Interviewer: What is the target?

Designer: A group 1 truncated hemoglobin from Pseudomonadota, or possibly one domain of it.

Interviewer: Its sequence is: MRKLLLLSVMLSGMAGNIAYASGGESLYSRIGGQPVVAGVVDQMIEAVAHDPNVNQSFDKVNLKRLKEKLAEQICALSGGGCIYTGDEMKLVHKGLRINEREFFYLVEALREALDSHGVAQSEKNELLAILAPMKRLIVEK

The starting design, an 85-residue minibinder, is: SEERLAEFRRLVRELAAVVEELEEAVERGEATEEDAELLREYSLVDIDINAELGENPAGISPELRAEALRVINRFDAARRELRAQ

The two are predicted to dock like this:
């Protein structure tokens, strides 16, 4: 609540802009913004698409579209300012039906991709906290 | 609810105990099959803790939230160290 300004930081490319918003840098910015998020998602999806423990779950999935939509979702949820509609969110998640074991491998691929891109521990945990509730939307019972 | 919060506290405490075991394995410089099994078993507990932090931000006190995050941080650090070995 006190940090409602975290999402209001407007980065205009000036070094002094961070000083004005010293209490409110978004998670998206802290993990490295679009270049890092795009790379993390790319590595994560490629890893699971080729992992024999989970790759069958991706047989009928348009991987390029999945990467794009997941990167947009992360951007939206982490305060990056992207827009992610509810209908597209449901369509992407409904096409990705995995069990709890497969979800474990997906999360491990995400952790590895974050590590590879230099994302710090606290930012990884914040991202997992935001993304972990989606387990119910993805995981089949 | 009180039951949901009590279960959350139990999971955090349980993961904290596991983390102590894994940190000892890091100090030994060798991971056993038993250590690998703990990592797998409690990676799902870690996910459940993260899910609760995301779903119930108002229901978890700032102190308990900070404790849960510390335990998760230590777990992930131990996981990374053991995987590097």
């Amino acid at each position: 609540m006190r940090k409602l300004l975290l999402l209001s930081v407007m980065l205009s490319g000036m070094a002094g802009n961070i000083a004005y918003a010293s209490g409110g840098e978004s998670l998206y910015s802290r993990i490295g913004g679009q270049p890092v998020v795009a790379g993390v998602v790319d590595q994560m999806i490629e890893a699971v698409a080729h992992d024999p423990n989970v790759n069958q779950s991706f047989d009928k999935v348009n991987l390029k579209r999945l990467k794009e939509k997941l990167a947009e979702q992360i951007c939206a949820l982490s305060g990056g300012g992207c827009i992610y509609t509810g209908d597209e969110m449901k369509l992407v998640h409904k096409g990705l039906r995995i069990n709890e074991r497969e979800f474990f491998y997906l999360v491990e691929a995400l952790r590895e991709a974050l590590d590879s891109h230099g994302v710090a521990q606290s930012e990884k945990n914040e991202l997992l906290a935001i993304l972990a509730p989606m387990k119910r939307l993805i995981v089949e019972k | 609810s009180e039951e949901r919060l009590a279960e959350f506290r139990r999971l955090v405490r349980e993961l904290a105990a596991v983390v102590e075991e894994l940190e000892e394995a890091v100090e030994r410089g060798e991971a056993t099959e038993e250590d690998a099994e703990l990592l797998r078993e409690y990676s799902l507990v870690d996910i459940d803790i993260n899910a609760e932090l995301g779903e119930n931000p108002a229901g978890i006190s700032p102190e308990l939230r900070a404790e849960a995050l510390r335990v998760i941080n230590r777990f992930d650090a131990a996981r990374r160290e053991l995987r590097a070995q």

Where is the site?

Designer: On target helices from about E100 to K135, which offer both hydrophobic and charged side chains to the binder's second and third helices. All structures and binding outcomes here are computer predictions, not measurements.

Interviewer: What does D76T, in helix 3, do?

Designer: It is predicted to weaken binding greatly. The binder's D76 forms a salt bridge with target K124 and hydrogen-bonds to Q121. Threonine lacks the charge, which may explain why the variant finds no reliable placement.

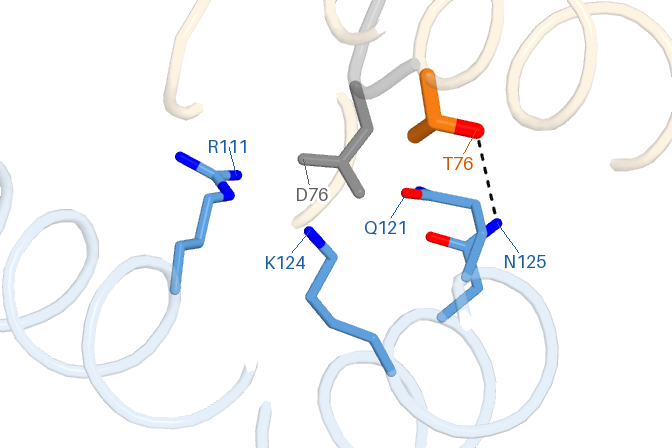
D76T near target R111, Q121, K124 and N125, with the old side chain gray, the new one orange and target residues blue. Each close-up shows one of several predicted models, with close polar atoms joined by dashes; some don't hold up in repeat predictions, and the text doesn't count them.

Interviewer: And R80V, a turn further along?

Designer: That is predicted to impair binding. Arginine rests against target D115 and hydrogen-bonds to Q121. Valine is short and nonpolar, so it probably replaces neither contact, and the docking becomes uncertain.

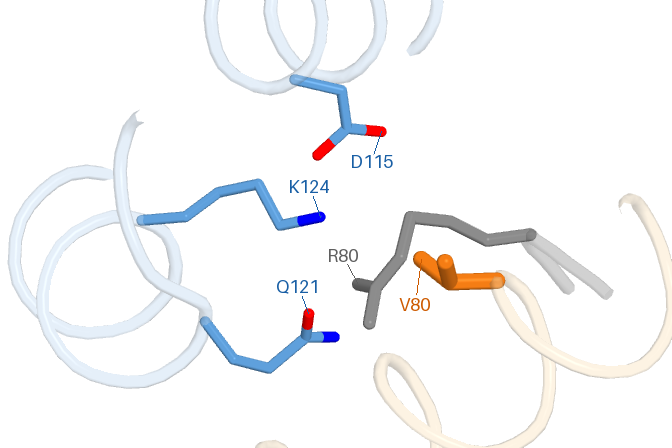
R80V beside target D115, Q121 and K124.

Interviewer: What about R83Y, near that helix's end?

Designer: The variant is predicted to bind more weakly, with no dependable pose. Arginine pairs with target E112, a salt bridge that neutral tyrosine cannot make.

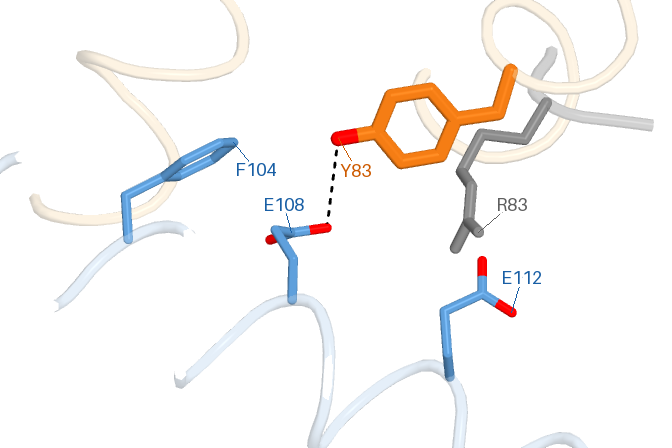
R83Y with target F104, E108 and E112.

Interviewer: How do L44I, in helix 2, and R79Y, in helix 3, fare together?

Designer: They are predicted to be strongly deleterious, leaving the complex poorly defined. The binder's L44 lies against target E100 and F104, while R79 bridges to E108 and D115. Altered branching or lost charge could each be responsible.

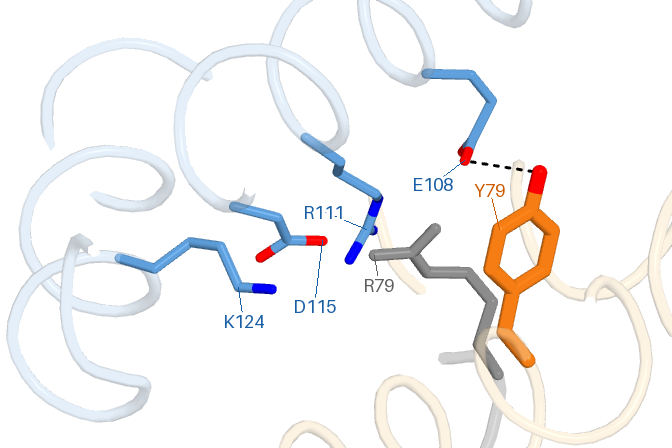
R79Y among target E108, R111, D115 and K124.

Interviewer: And R80S?

Designer: It is predicted to weaken binding, and no clear arrangement emerges. Serine is polar, unlike valine, but probably too short to reach target D115 and Q121 as arginine does.

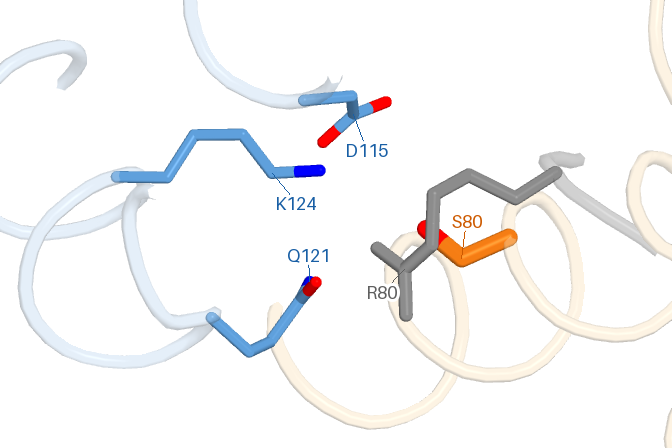
R80S near target D115, Q121 and K124.

Interviewer: What if E55I, in helix 2, accompanies R83Y?

Designer: The pair is predicted to impair binding, with the placement in doubt. It removes the charges that meet target R136 and E112, respectively. R83Y is unfavorable alone, so this says little about isoleucine.

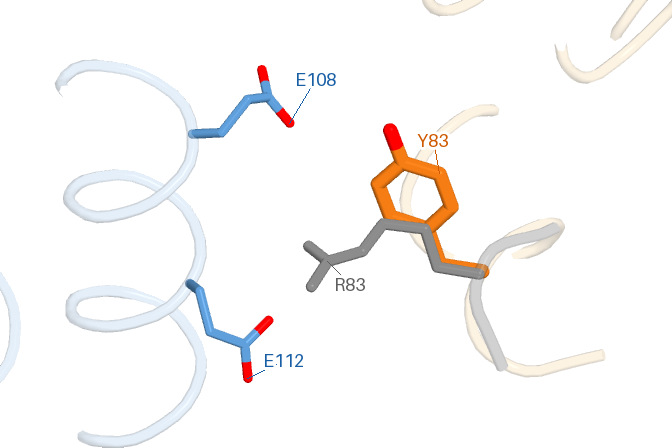
R83Y beside target E108 and E112.

Interviewer: How about S43K with I47V, both in helix 2?

Designer: This variant is predicted to bind far more weakly and has no trustworthy pose. The binder's S43 touches target F104, and I47 touches F103 and V107. Lysine may crowd that patch, or valine underfill it.

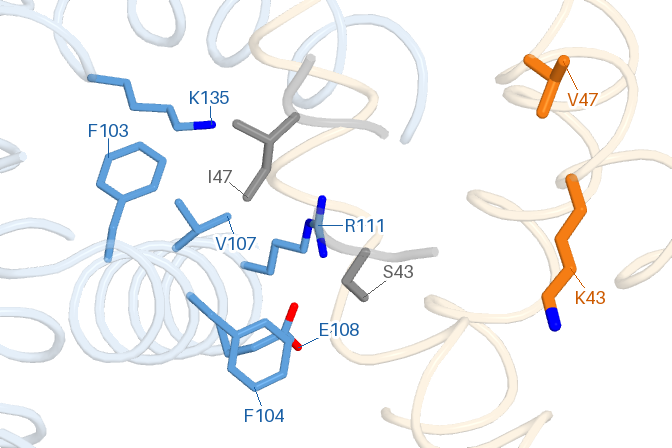
I47V and S43K with target F103, F104, V107, E108, R111 and K135.

Interviewer: And I47P with R80H?

Designer: They are predicted to impair binding severely, and the docking is unresolved. Proline may distort helix 2 where it meets target F103 and V107, while histidine lacks arginine's reach toward Q121. Their effects cannot be separated.

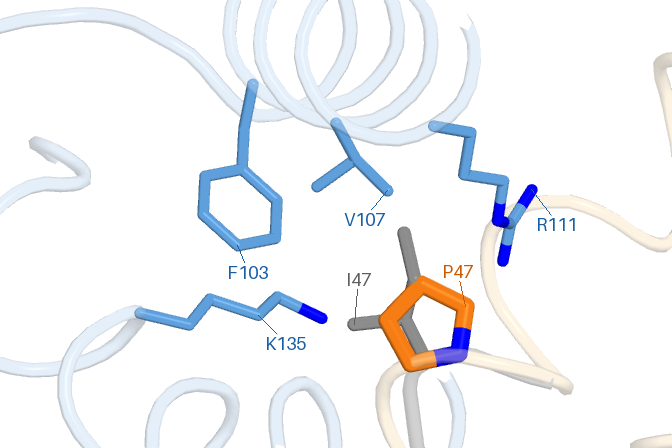
I47P near target F103, V107, R111 and K135.

Interviewer: What happens with D46N, in helix 2?

Designer: It is predicted to improve binding, and this becomes the current lead. A salt bridge to target R111 gives way to a hydrogen bond, and the binder's S43 gains one to R111 too. Some packing against target P133 and E112 is lost. R111 apparently needs no charged partner at this position.

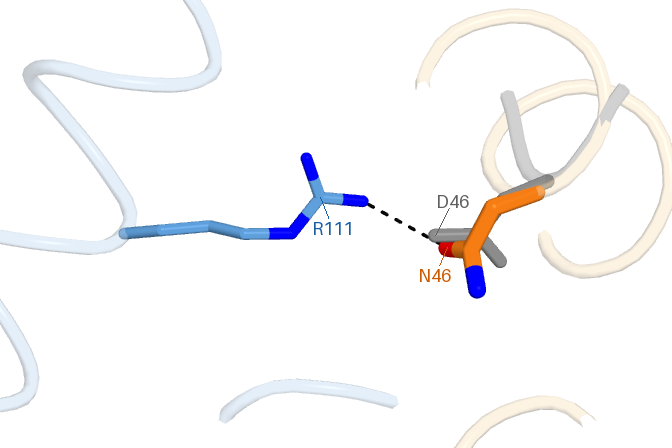
D46N beside target R111.

Interviewer: On that design, what does D76P do?

Designer: It is predicted to be highly deleterious, with no convincing complex. Here aspartate forms salt bridges with target R111 and K124. Like threonine, proline removes that charge, and it may also kink helix 3.

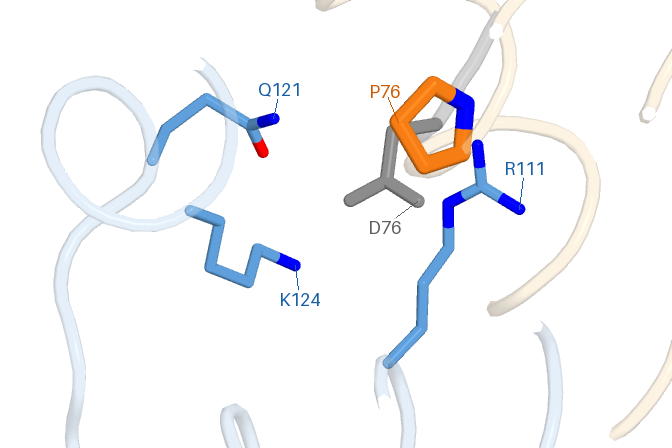
D76P with target R111, Q121 and K124.

Interviewer: What about N46D together with N73S, in helix 3?

Designer: The combination is predicted to weaken binding sharply and gives no settled pose. It undoes the favorable swap facing target R111 and shortens the binder's N73, which touches target Q121 and hydrogen-bonds to N125. Both swaps may contribute.

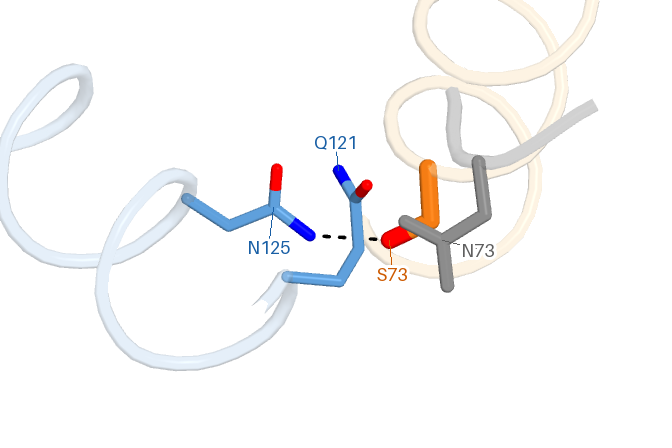
N73S near target Q121 and N125.

Interviewer: And N46H?

Designer: That is predicted to strengthen binding, so it takes over as the current lead. Histidine keeps the hydrogen bond to target R111. The binder's S43 adds a backbone hydrogen bond to R111, while D76 loses its salt bridge there. That trade does not clearly explain the gain.

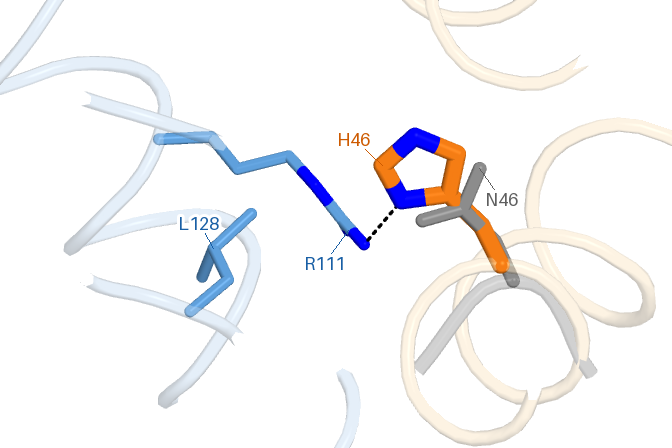
N46H with target R111 and L128.

Interviewer: What comes of H46S with I47F?

Designer: The variant is predicted to bind more tightly, and both swaps carry forward. Serine hardly reaches target R111. Phenylalanine keeps isoleucine's contacts in the preceding design, with target V107, L128 and A132, and adds F103. The binder's N50 also gains a hydrogen bond to the backbone of target N125. Fuller hydrophobic packing is a plausible cause, but neither swap is tested alone.

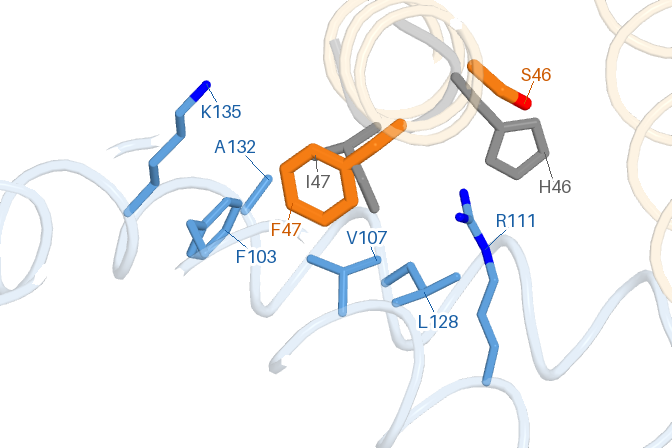
I47F and H46S among target F103, V107, R111, L128, A132 and K135.

Interviewer: How does R80A fare on the current lead?

Designer: It is predicted to impair binding heavily, leaving the binder's position unclear. Alanine offers almost nothing toward target D115 or Q121. As with valine and serine, the missing length and charge probably matter.

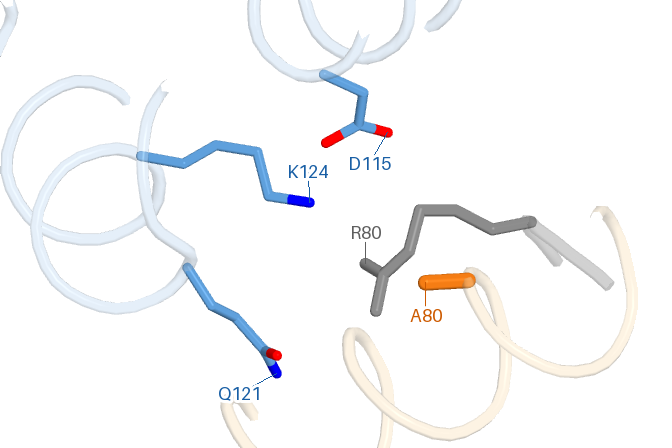
R80A beside target D115, Q121 and K124.

Interviewer: And N50H, in helix 2, with R80D?

Designer: That design is predicted to bind much more weakly. Histidine touches target N125 and L128 but loses the backbone hydrogen bond. Aspartate gives up target Q121 and puts negative charge beside D115, which likely repels it. The binder's D76 loses its bridge to target K124, and S43 a hydrogen bond to R111. New packing elsewhere evidently does not compensate.

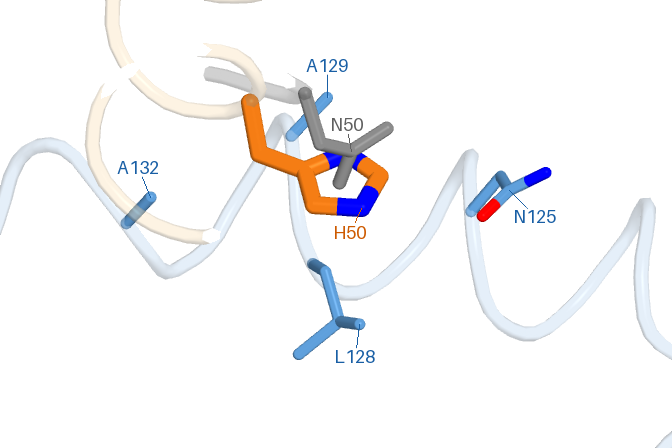
N50H near target N125, L128, A129 and A132.

Interviewer: What about R40K with L44F, both in helix 2?

Designer: They are predicted to weaken binding. Lysine touches target F104 as arginine does. Phenylalanine keeps target E100 and F104 but loses leucine's contact with F103. The binder's S43 also loses its backbone bond to target R111, and R79 its bridge to E108. The ring may fit poorly, though lysine could share the blame.

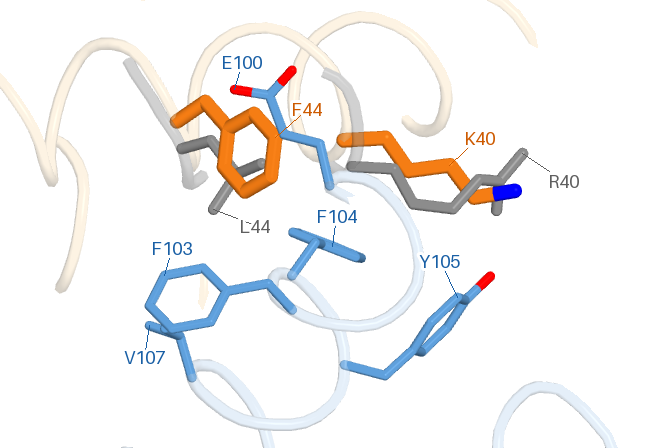
L44F and R40K with target E100, F103, F104, Y105 and V107.

Interviewer: Which design comes out best overall?

Designer: The one carrying D46S and I47F. It is predicted to bind far more tightly than the start, with a confidently modelled interface.

Its sequence is: SEERLAEFRRLVRELAAVVEELEEAVERGEATEEDAELLREYSLVSFDINAELGENPAGISPELRAEALRVINRFDAARRELRAQ

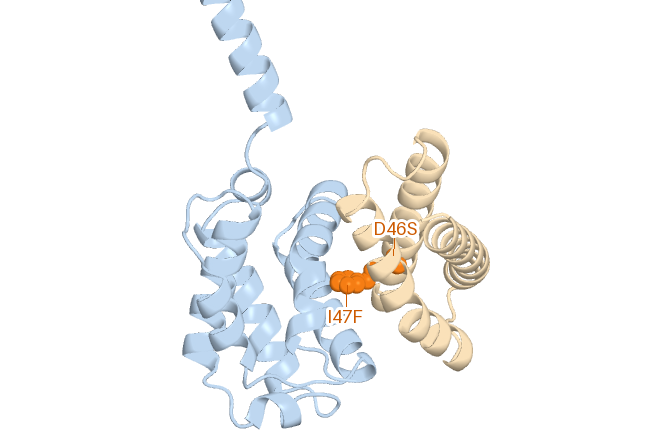
The whole final complex, with the target pale blue, the binder pale orange and side chains that differ from the start as orange spheres.

Interviewer: So what does this target want from a binder?

Designer: The predictions favor hydrophobic packing beside a polar network. On helix 2, binder L44 and F47 cover the patch formed by target F103, F104, V107, L128 and A132. Binder position 46 does better with asparagine or histidine than aspartate, and best with serine accompanied by F47. Small S43 hydrogen-bonds to target E108 and R111, while binder D48 pairs with target K135.

Binder asparagines at 50 and 73 hydrogen-bond to target N125. On helix 3, the predictions favor aspartate at 76, facing target K124, and arginines at 79, 80 and 83, along the target's acidic E108, E112 and D115.

They argue against removing those charges, especially by shortening R80, and against proline within these helices. The preferences at binder 43, 44, 47, 50, 73 and 79 are less certain, because they rest on paired swaps.